Mutating an antibody Fv against a bacterial hemerythrin family protein

The target is a bacterial protein of the hemerythrin family. Its site is a largely helical surface, rich in charged side chains, with a short stretch of loop alongside.

Target sequence: MSAIAWNDELELGLPLVDEQHRRLIDRYNELAAAYRRREPDDDLAQRLGILLECAVVHFNSEEALMASLGYAGLEEHREEHQDLLQRVRRFQAALAEGRQTITLPVLQYLQHWLLGHVRGADSDFARAARRLAAEALVAQPS

Starting Fv: VH: EVQLVESGGGLVQPGGSLRLSCAASGFDVFDKKMHWVRQAPGKGLEWVASIRVYSERTYYADSVKGRFTISADTSKNTAYLQMNSLRAEDTAVYYCARLGDDRELDYWGQGTLVTVSS VL: DIQMTQSPSSLSASVGDRVTITCRASQSINNALAWYQQKPGKAPKLLIYSASSLQSGVPSRFSGSRSGTDFTLTISSLQPEDFATYYCQQGKRSPYTFGQGTKVEIK

Co-folded model of the target and the binder:
């Protein structure tokens, strides 16, 4: 299980979003490291909860930015966020009931989701946001 | 440069199956939402299916739900459309296309013809 | 589902004419409206994205506009190569519906 190394491909050029993405990646890397150290299942579950809380804050902030700019992809982007949250919450319930444990495939899913979402959908938004912000400044009547 | 090349079209009997491929170059299908759009002879464009690979999210038109499956193989940078229980009304040219930053389909393949006939 | 009502279904025009094609969305799609041109036997080609932004390499005689849920494609001076079928599409959410198309024919 490899850590996600921050690199230029993850930088979107939106300082608040980039900072939040760094925090998410840090929480993921901490969970992955704890798994490699063979920390107890309860400790791994708590770390997953911390990652999820960080994700909720970020998703709300990102969606608010999209709404303020009139980004046309907001609804689909929100659906992607909600799908991940629902999957993780169902998994957390299974952890709490002893029906599941955090495994390598779970960590791989989270890693792939985080990388793909940042490089894909969030990158698409970042490019559109720069155009939308420029248009809003030009279009201001007064 | 960005290219999309469809393949796998052909003649098939009703109730049959066919798998279409969309080979991409110039970008990773992992990072982009991929679409299939079809056009029946003499008719307009109809969106069929979409995939966001990293999130495992797939989307289907009602006309194909339960019969078609969209998928991707990131190692081959290729999207697929598995078409089962084919009907005459599925006869069309099938295009793959990529979703651009502003929700437009910015690159299209050349299309592949699927004919469903007895 | 978001319905796209495109009109007219066909029109006849002469070289040099101003041509206007409209699409109405059944609900708000913000600026998630694209226009495509399709010639017989060819894949659709993107003309306009974000309702009014011109795709690179597309002649400036093409323009798009939006008023609420009403969208317009305008060709300011029709050229021989513009005889084709035009489609609008909403990109806001699935199903990503197209208008029915407008065939522009030579008069």
């Amino acid at each position: 299980m490899s850590a996600i190394a921050w690199n230029d491909e993850l930088e979107l050029g939106l300082p608040l979003v980039d900072e939040q993405h760094r925090r998410l990646i840090d929480r993921y890397n901490e969970l992955a490291a704890a798994y490699r150290r063979r920390e107890p299942d309860d400790d791994l579950a708590q770390r997953l909860g911390i990652l999820l809380e960080c994700a909720v804050v970020h998703f709300n902030s990102e969606e608010a930015l999209m709404a303020s700019l009139g980004y046309a992809g907001l609804e689909e982007h929100r659906e992607e966020h909600q799908d991940l949250l629902q999957r993780v919450r169902r998994f957390q319930a299974a952890l709490a009931e002893g029906r599941q444990t955090i495994t390598l495939p779970v960590l791989q899913y989270l890693q792939h989701w985080l990388l793909g979402h940042v490089r894909g959908a969030d990158s698409d938004f970042a490019r559109a946001a720069r155009r939308l912000a420029a248009e809003a400044l030009v279009a201001q009547p007064s | 440069e960005v290219q999309l090349v469809e393949s796998g079209g052909g003649l098939v009997q009703p109730g049959g199956s066919l798998r279409l491929s969309c080979a991409a170059s110039g970008f990773d299908v992992f990072d982009k939402k991929m679409h299939w759009v079809r056009q029946a002879p003499g008719k307009g464009l109809e969106w069929v299916a979409s995939i966001r690979v990293y999130s495992e999210r797939t989307y289907y038109a009602d006309s194909v739900k339960g019969r078609f499956t969209i998928s991707a193989d990131t190692s081959k940078n290729t999207a697929y459309l598995q078409m089962n229980s084919l009907r005459a009304e599925d006869t069309a040219v099938y295009y793959c296309a990529r979703l651009g930053d502003d929700r437009e389909l910015d690159y299209w393949g050349q299309g592949t013809l699927v004919t469903v006939s007895s | 589902d978001i319905q796209m009502t495109q009109s007219p279904s066909s029109l006849s025009a002469s070289v040099g004419d101003r041509v206007t094609i409209t699409c109405r969305a059944s609900q708000s799609i913000n600026n998630a409206l694209a226009w495509y041109q399709q010639k017989p036997g060819k894949a659709p080609k993107l003309l306009i994205y974000s309702a009014s932004s011109l795709q690179s390499g597309v002649p400036s005689r093409f323009s798009g506009s939006r008023s609420g849920t009403d969208f317009t494609l305008t060709i300011s001076s029709l050229q021989p190569e513009d005889f084709a079928t035009y489609y609008c599409q909403q990109g806001k959410r699935s199903p990503y519906t197209f208008g029915q198309g407008t065939k522009v024919e030579i008069k």

All structures and outcomes here come from computational prediction, and real binding may differ. Binder residues carry H: for the heavy chain or L: for the light chain, and target residues have no prefix. Numbering is sequential along each chain and follows no antibody scheme. Each candidate is built on the baseline, the best design so far.

Candidate 1 combines H:F30Y in CDR-H1 with H:Y54F in CDR-H2. H:F30 rests on H112 and G116, while H:Y54 hydrogen-bonds to E80 and lies against E80, W113, G116 and H117. Together the mutations greatly weaken predicted binding. The model finds no reliable placement for the binder, so the effects of adding one hydroxyl and removing another cannot be separated.

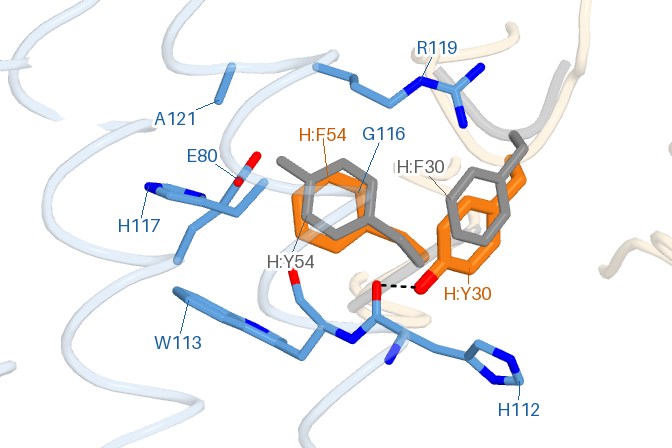
H:Y54F and H:F30Y near E80, H112, W113, G116 and H117, with old side chains in gray, new ones in orange and target residues in blue. Each close-up shows one of several predicted models, with close polar atoms joined by dashes; the text goes by what most predictions agree on, which may be fewer bonds.

Candidate 2 is H:R52N, at a CDR-H2 arginine that forms a salt bridge with E80. The variant is predicted to bind worse. Asparagine still touches and hydrogen-bonds to E80, but H:Y54 stops packing there and H:E56 loses its salt bridge to R87. A short neutral amide seems a poor substitute for the charge pair.

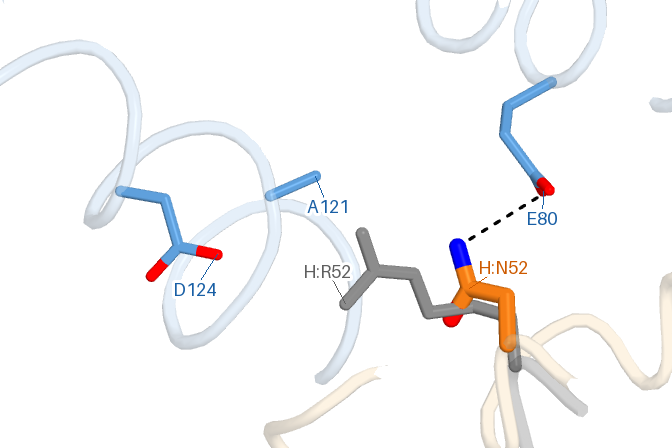
H:R52N with E80, A121 and D124.

Candidate 3 pairs H:K32E with H:D102Q. H:K32 in CDR-H1 forms a salt bridge with D124 close to the like-charged R127, and H:D102 in CDR-H3 pairs with R131. Modelled binding is worse than the baseline's. These salt bridges vanish, H:E32 sits near the acidic D124, and H:Q102 rests on A128. Poorer charge matching is a likely cause, though neither mutation is tested alone.

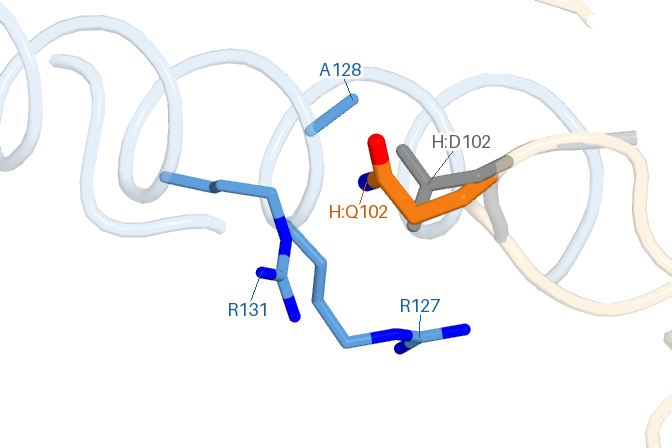
H:D102Q with R127, A128 and R131.

Candidate 4, L:R93I, replaces a CDR-L3 arginine paired with E75. This mutation leaves expected binding essentially unchanged, and the baseline stays. Isoleucine lies against E75, suggesting that packing can stand in for the salt bridge here.

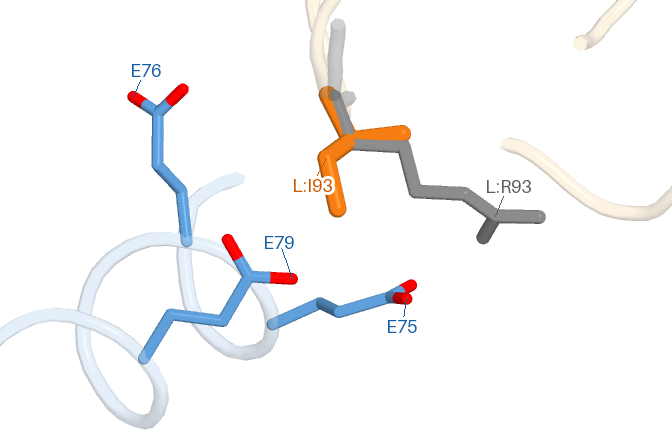
L:R93I with E75, E76 and E79.

Candidate 5 is H:S55P, at a CDR-H2 serine that only grazes E80, D83, R87, Y109 and W113. The variant is predicted to bind far worse. No dependable pose emerges. Proline restricts the backbone and removes both its amide hydrogen and the serine hydroxyl, which may disturb the loop carrying H:R52 and H:Y54.

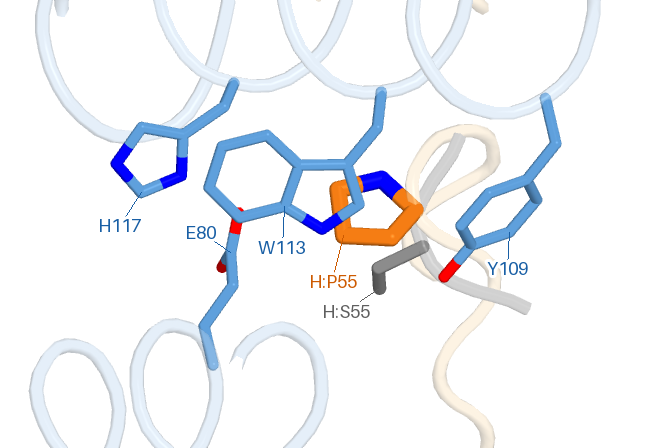
H:S55P with E80, Y109, W113 and H117.

Candidate 6, H:F30L, replaces the ring that rests on H112 and G116. Computed binding falls below the baseline's. Leucine merely brushes H112, and both H:Y54 and H:R57 lose packing against E80. The broad aromatic face probably covers this patch, where glycine leaves the helix backbone exposed, better than a smaller branched chain.

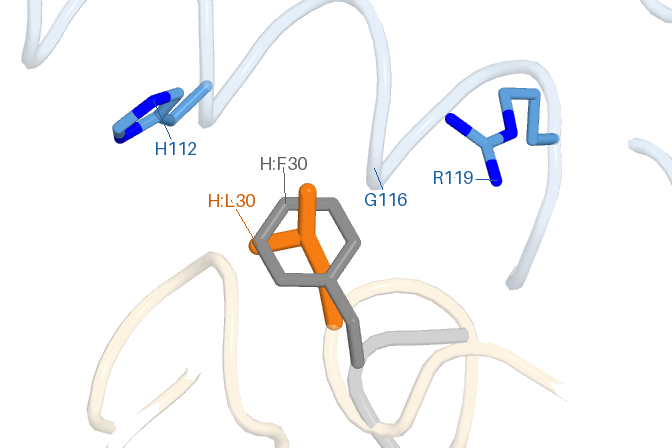
H:F30L with H112, G116 and R119.

Candidate 7 combines H:Y54N and H:Y59R in CDR-H2. H:Y54 spans E80, W113, G116 and H117, whereas H:Y59 has only glancing contact with E76 and E79. The pair sharply weakens predicted binding. The pose is too uncertain to read contacts from. Loss of the H:Y54 ring is a plausible cause, but the new arginine may also contribute.

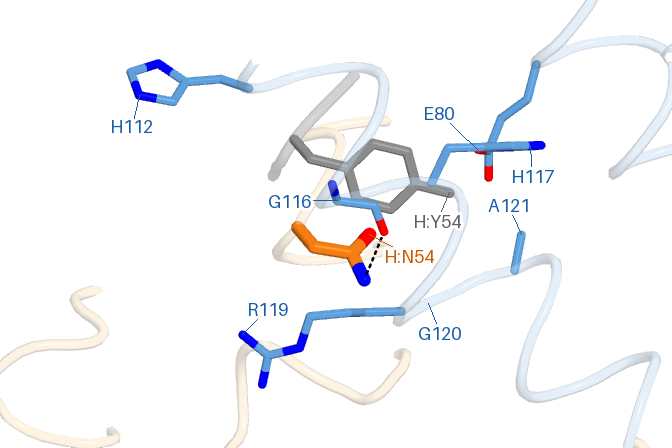
H:Y54N with E80, H112, G116 and H117.

Candidate 8 changes the same tyrosine by H:Y54I and adds L:N30A, at a CDR-L1 residue that skims G70, Y71 and A72. The variant is expected to bind worse. H:I54 lies against R119, and L:A30 has no consistent partner. H:F30 leaves H112 and G116, H:D31 loses its salt bridge to R119, and H:R52 reaches G120, A121 and D124. This looks like a shifted binder, perhaps because the tyrosine no longer holds it in place.

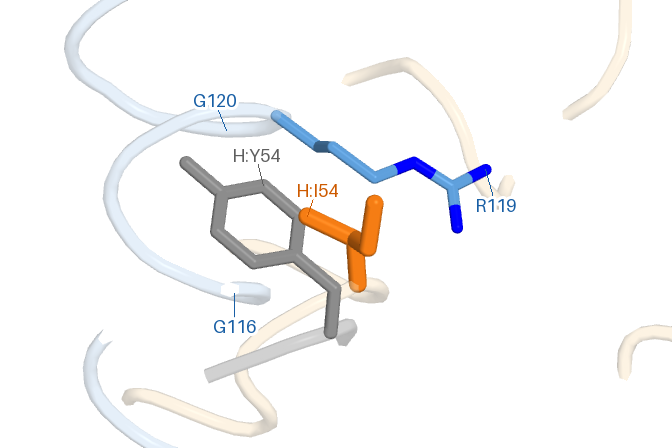
H:Y54I with G116, R119 and G120, with the old binder superimposed on the new pose.

Candidate 9 is L:K92Y, at a CDR-L3 lysine in marginal contact with A72, E75 and E76. Predicted binding is better than the baseline's, and the mutation is carried forward. Tyrosine packs against E75, and H:D101 gains a backbone hydrogen bond to Y71. Despite the nearby acids, the lysine had no steady salt bridge, so a ring that supplies contact surface may be more useful.

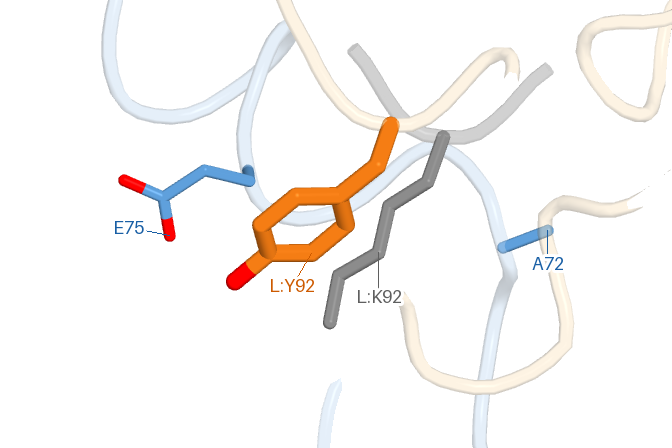
L:K92Y with A72 and E75.

Candidate 10, H:S55G, returns to the serine that lightly touches E80, W113 and their neighbours. This mutation greatly weakens modelled binding. As with proline, the binder cannot be placed with confidence. Glycine loosens a backbone and proline stiffens it, so their shared result suggests that serine supports a particular loop shape, possibly through its hydroxyl.

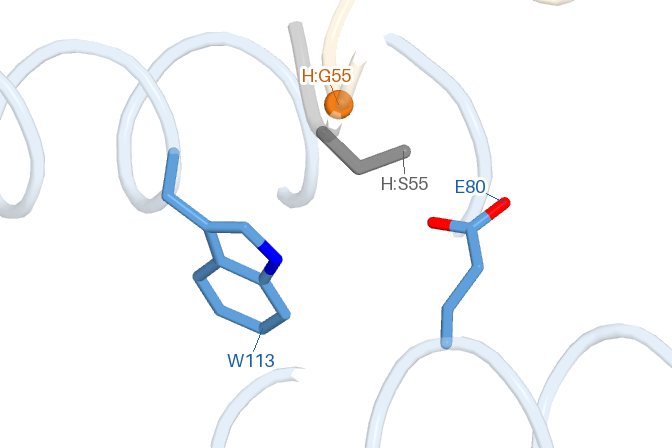
H:S55G with E80 and W113.

Candidate 11, H:R52S, replaces the arginine paired with E80. The variant is predicted to bind far worse. Serine hardly reaches E80, and a new backbone hydrogen bond from H:E56 to R87 does not compensate. Taken with the asparagine result, this points to a need for reach and positive charge.

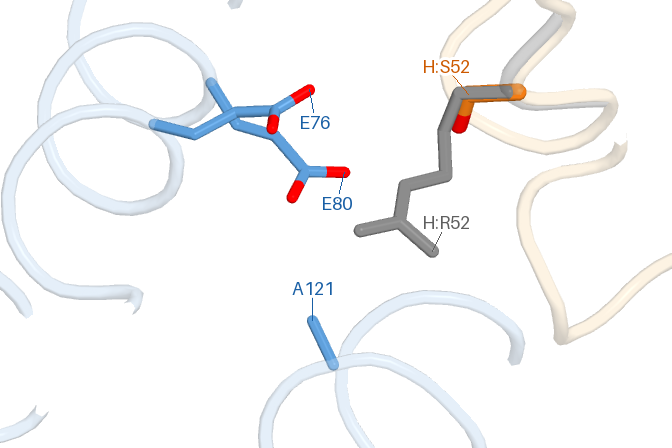
H:R52S with E76, E80 and A121.

Candidate 12 combines H:D102L and L:R93Y. In the current baseline, H:D102 forms a salt bridge with R131, and L:R93 pairs with E75 and E79. Computed binding is on par with the baseline's, and neither mutation is kept. Leucine packs against A128, R131 and L132, while tyrosine covers E75, E76 and E79 and hydrogen-bonds to E79. The light chain gains further contacts, but H:E56 loses R87 and Y109, and H:D101 loses its bond to Y71. Gains and losses appear to cancel.

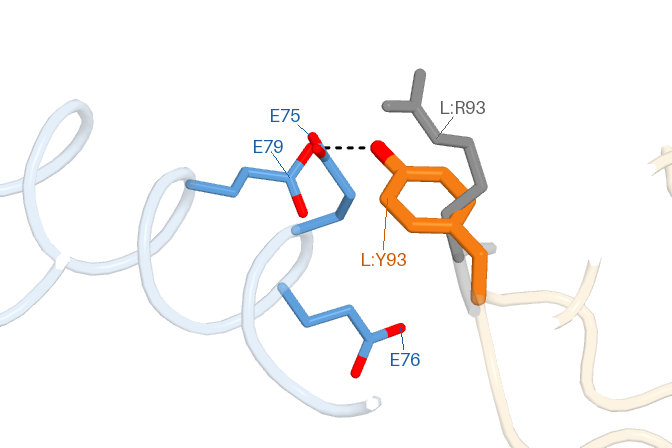
L:R93Y with E75, E76 and E79.

Candidate 13 pairs H:D31I in CDR-H1 with L:A32G in CDR-L1. H:D31 packs against R119 and forms a salt bridge with it, while L:A32 just brushes A72. Together they strengthen predicted binding, and both join the baseline. Isoleucine keeps the packing on R119, and glycine remains marginal at A72. H:S55 now packs against E80, although H:Y54 loses its packing on W113 and L:R93 its bridge to E79. Isoleucine may suit the aliphatic stem of R119, but the contacts do not clearly explain the gain or assign it to either mutation.

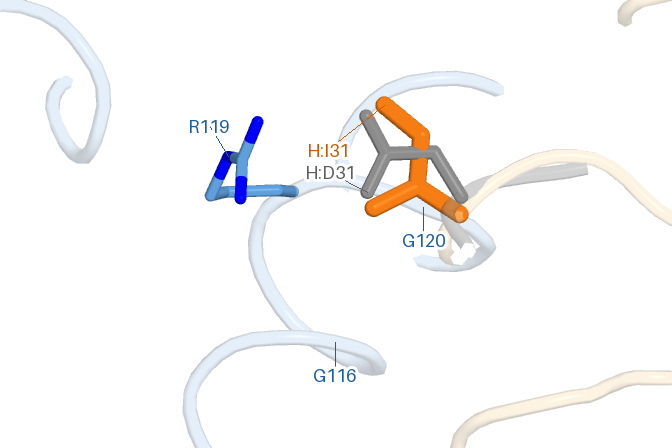
H:D31I with G116, R119 and G120.

Candidate 14 is L:S94T, at a CDR-L3 serine that grazes E76. The variant is expected to bind about as well and is not adopted. Threonine makes no persistent target contact, so its extra methyl group probably has little to act on.

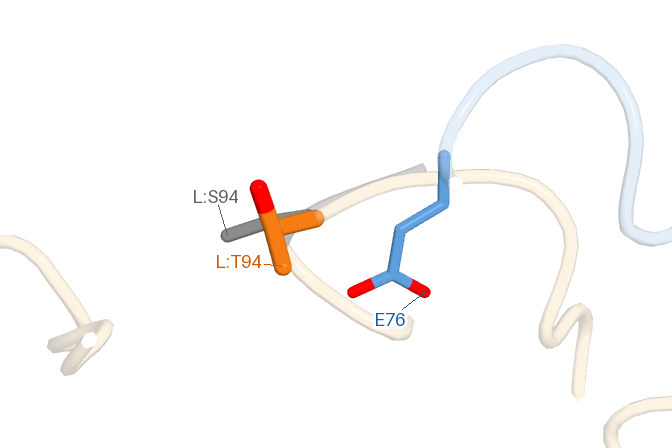
L:S94T with E76.

Candidate 15, H:D28A, replaces a CDR-H1 aspartate that forms a salt bridge with R119. Modelled binding is about level with that of the baseline, which is retained. Alanine has no stable partner, and L:S53 loses a hydrogen bond to R131. These interactions seem to add little, perhaps because water competes for them.

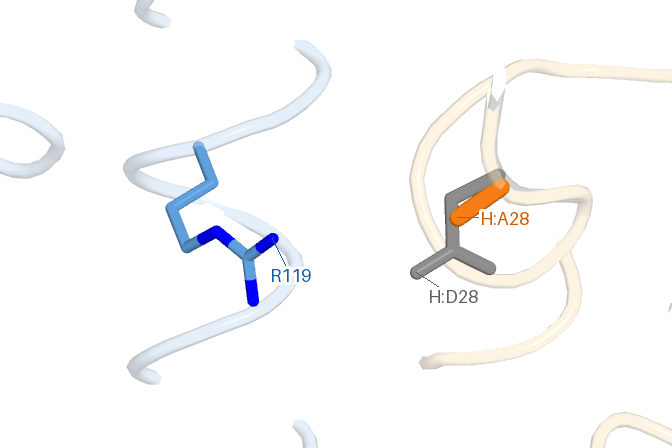
H:D28A with R119.

The best design overall is candidate 13, carrying H:D31I, L:A32G and L:K92Y. It is predicted to bind far better than the starting Fv, and its interface is modelled with confidence.

Final Fv: VH: EVQLVESGGGLVQPGGSLRLSCAASGFDVFIKKMHWVRQAPGKGLEWVASIRVYSERTYYADSVKGRFTISADTSKNTAYLQMNSLRAEDTAVYYCARLGDDRELDYWGQGTLVTVSS VL: DIQMTQSPSSLSASVGDRVTITCRASQSINNGLAWYQQKPGKAPKLLIYSASSLQSGVPSRFSGSRSGTDFTLTISSLQPEDFATYYCQQGYRSPYTFGQGTKVEIK

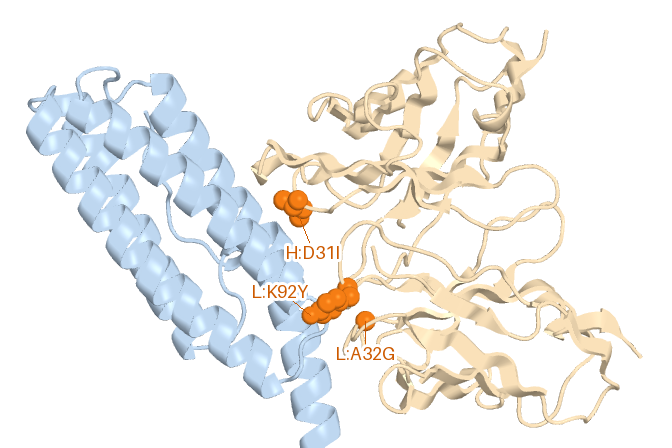
The whole final complex, with the target in pale blue, the binder in pale orange and side chains that differ from the start as orange spheres.

The predictions favor a binder anchored by CDR-H2 around E80, with a long, positive arginine at H:R52 and serine at H:S55, supported by the H:F30 ring against H112 and G116. They also support keeping H:Y54 across E80, G116 and H117, although every replacement there comes with a second mutation. Charge matching surrounds this core: H:K32 faces D124, H:K33 and H:R103 face E76, H:R57 faces D83, H:E56 faces R87, and H:D101 faces R127. None of these pairs is tested in isolation.

Elsewhere, charged target residues can accept packing in place of an opposite charge. The predictions favor tyrosine at L:92 against E75, and isoleucine at H:31 against R119 together with glycine at L:32. They tolerate isoleucine at L:93, threonine at L:94 and alanine at H:28 without gain. They argue against short neutral residues at H:52, proline or glycine at H:55, leucine at H:30, and reversing the charge of H:K32 while neutralizing H:D102.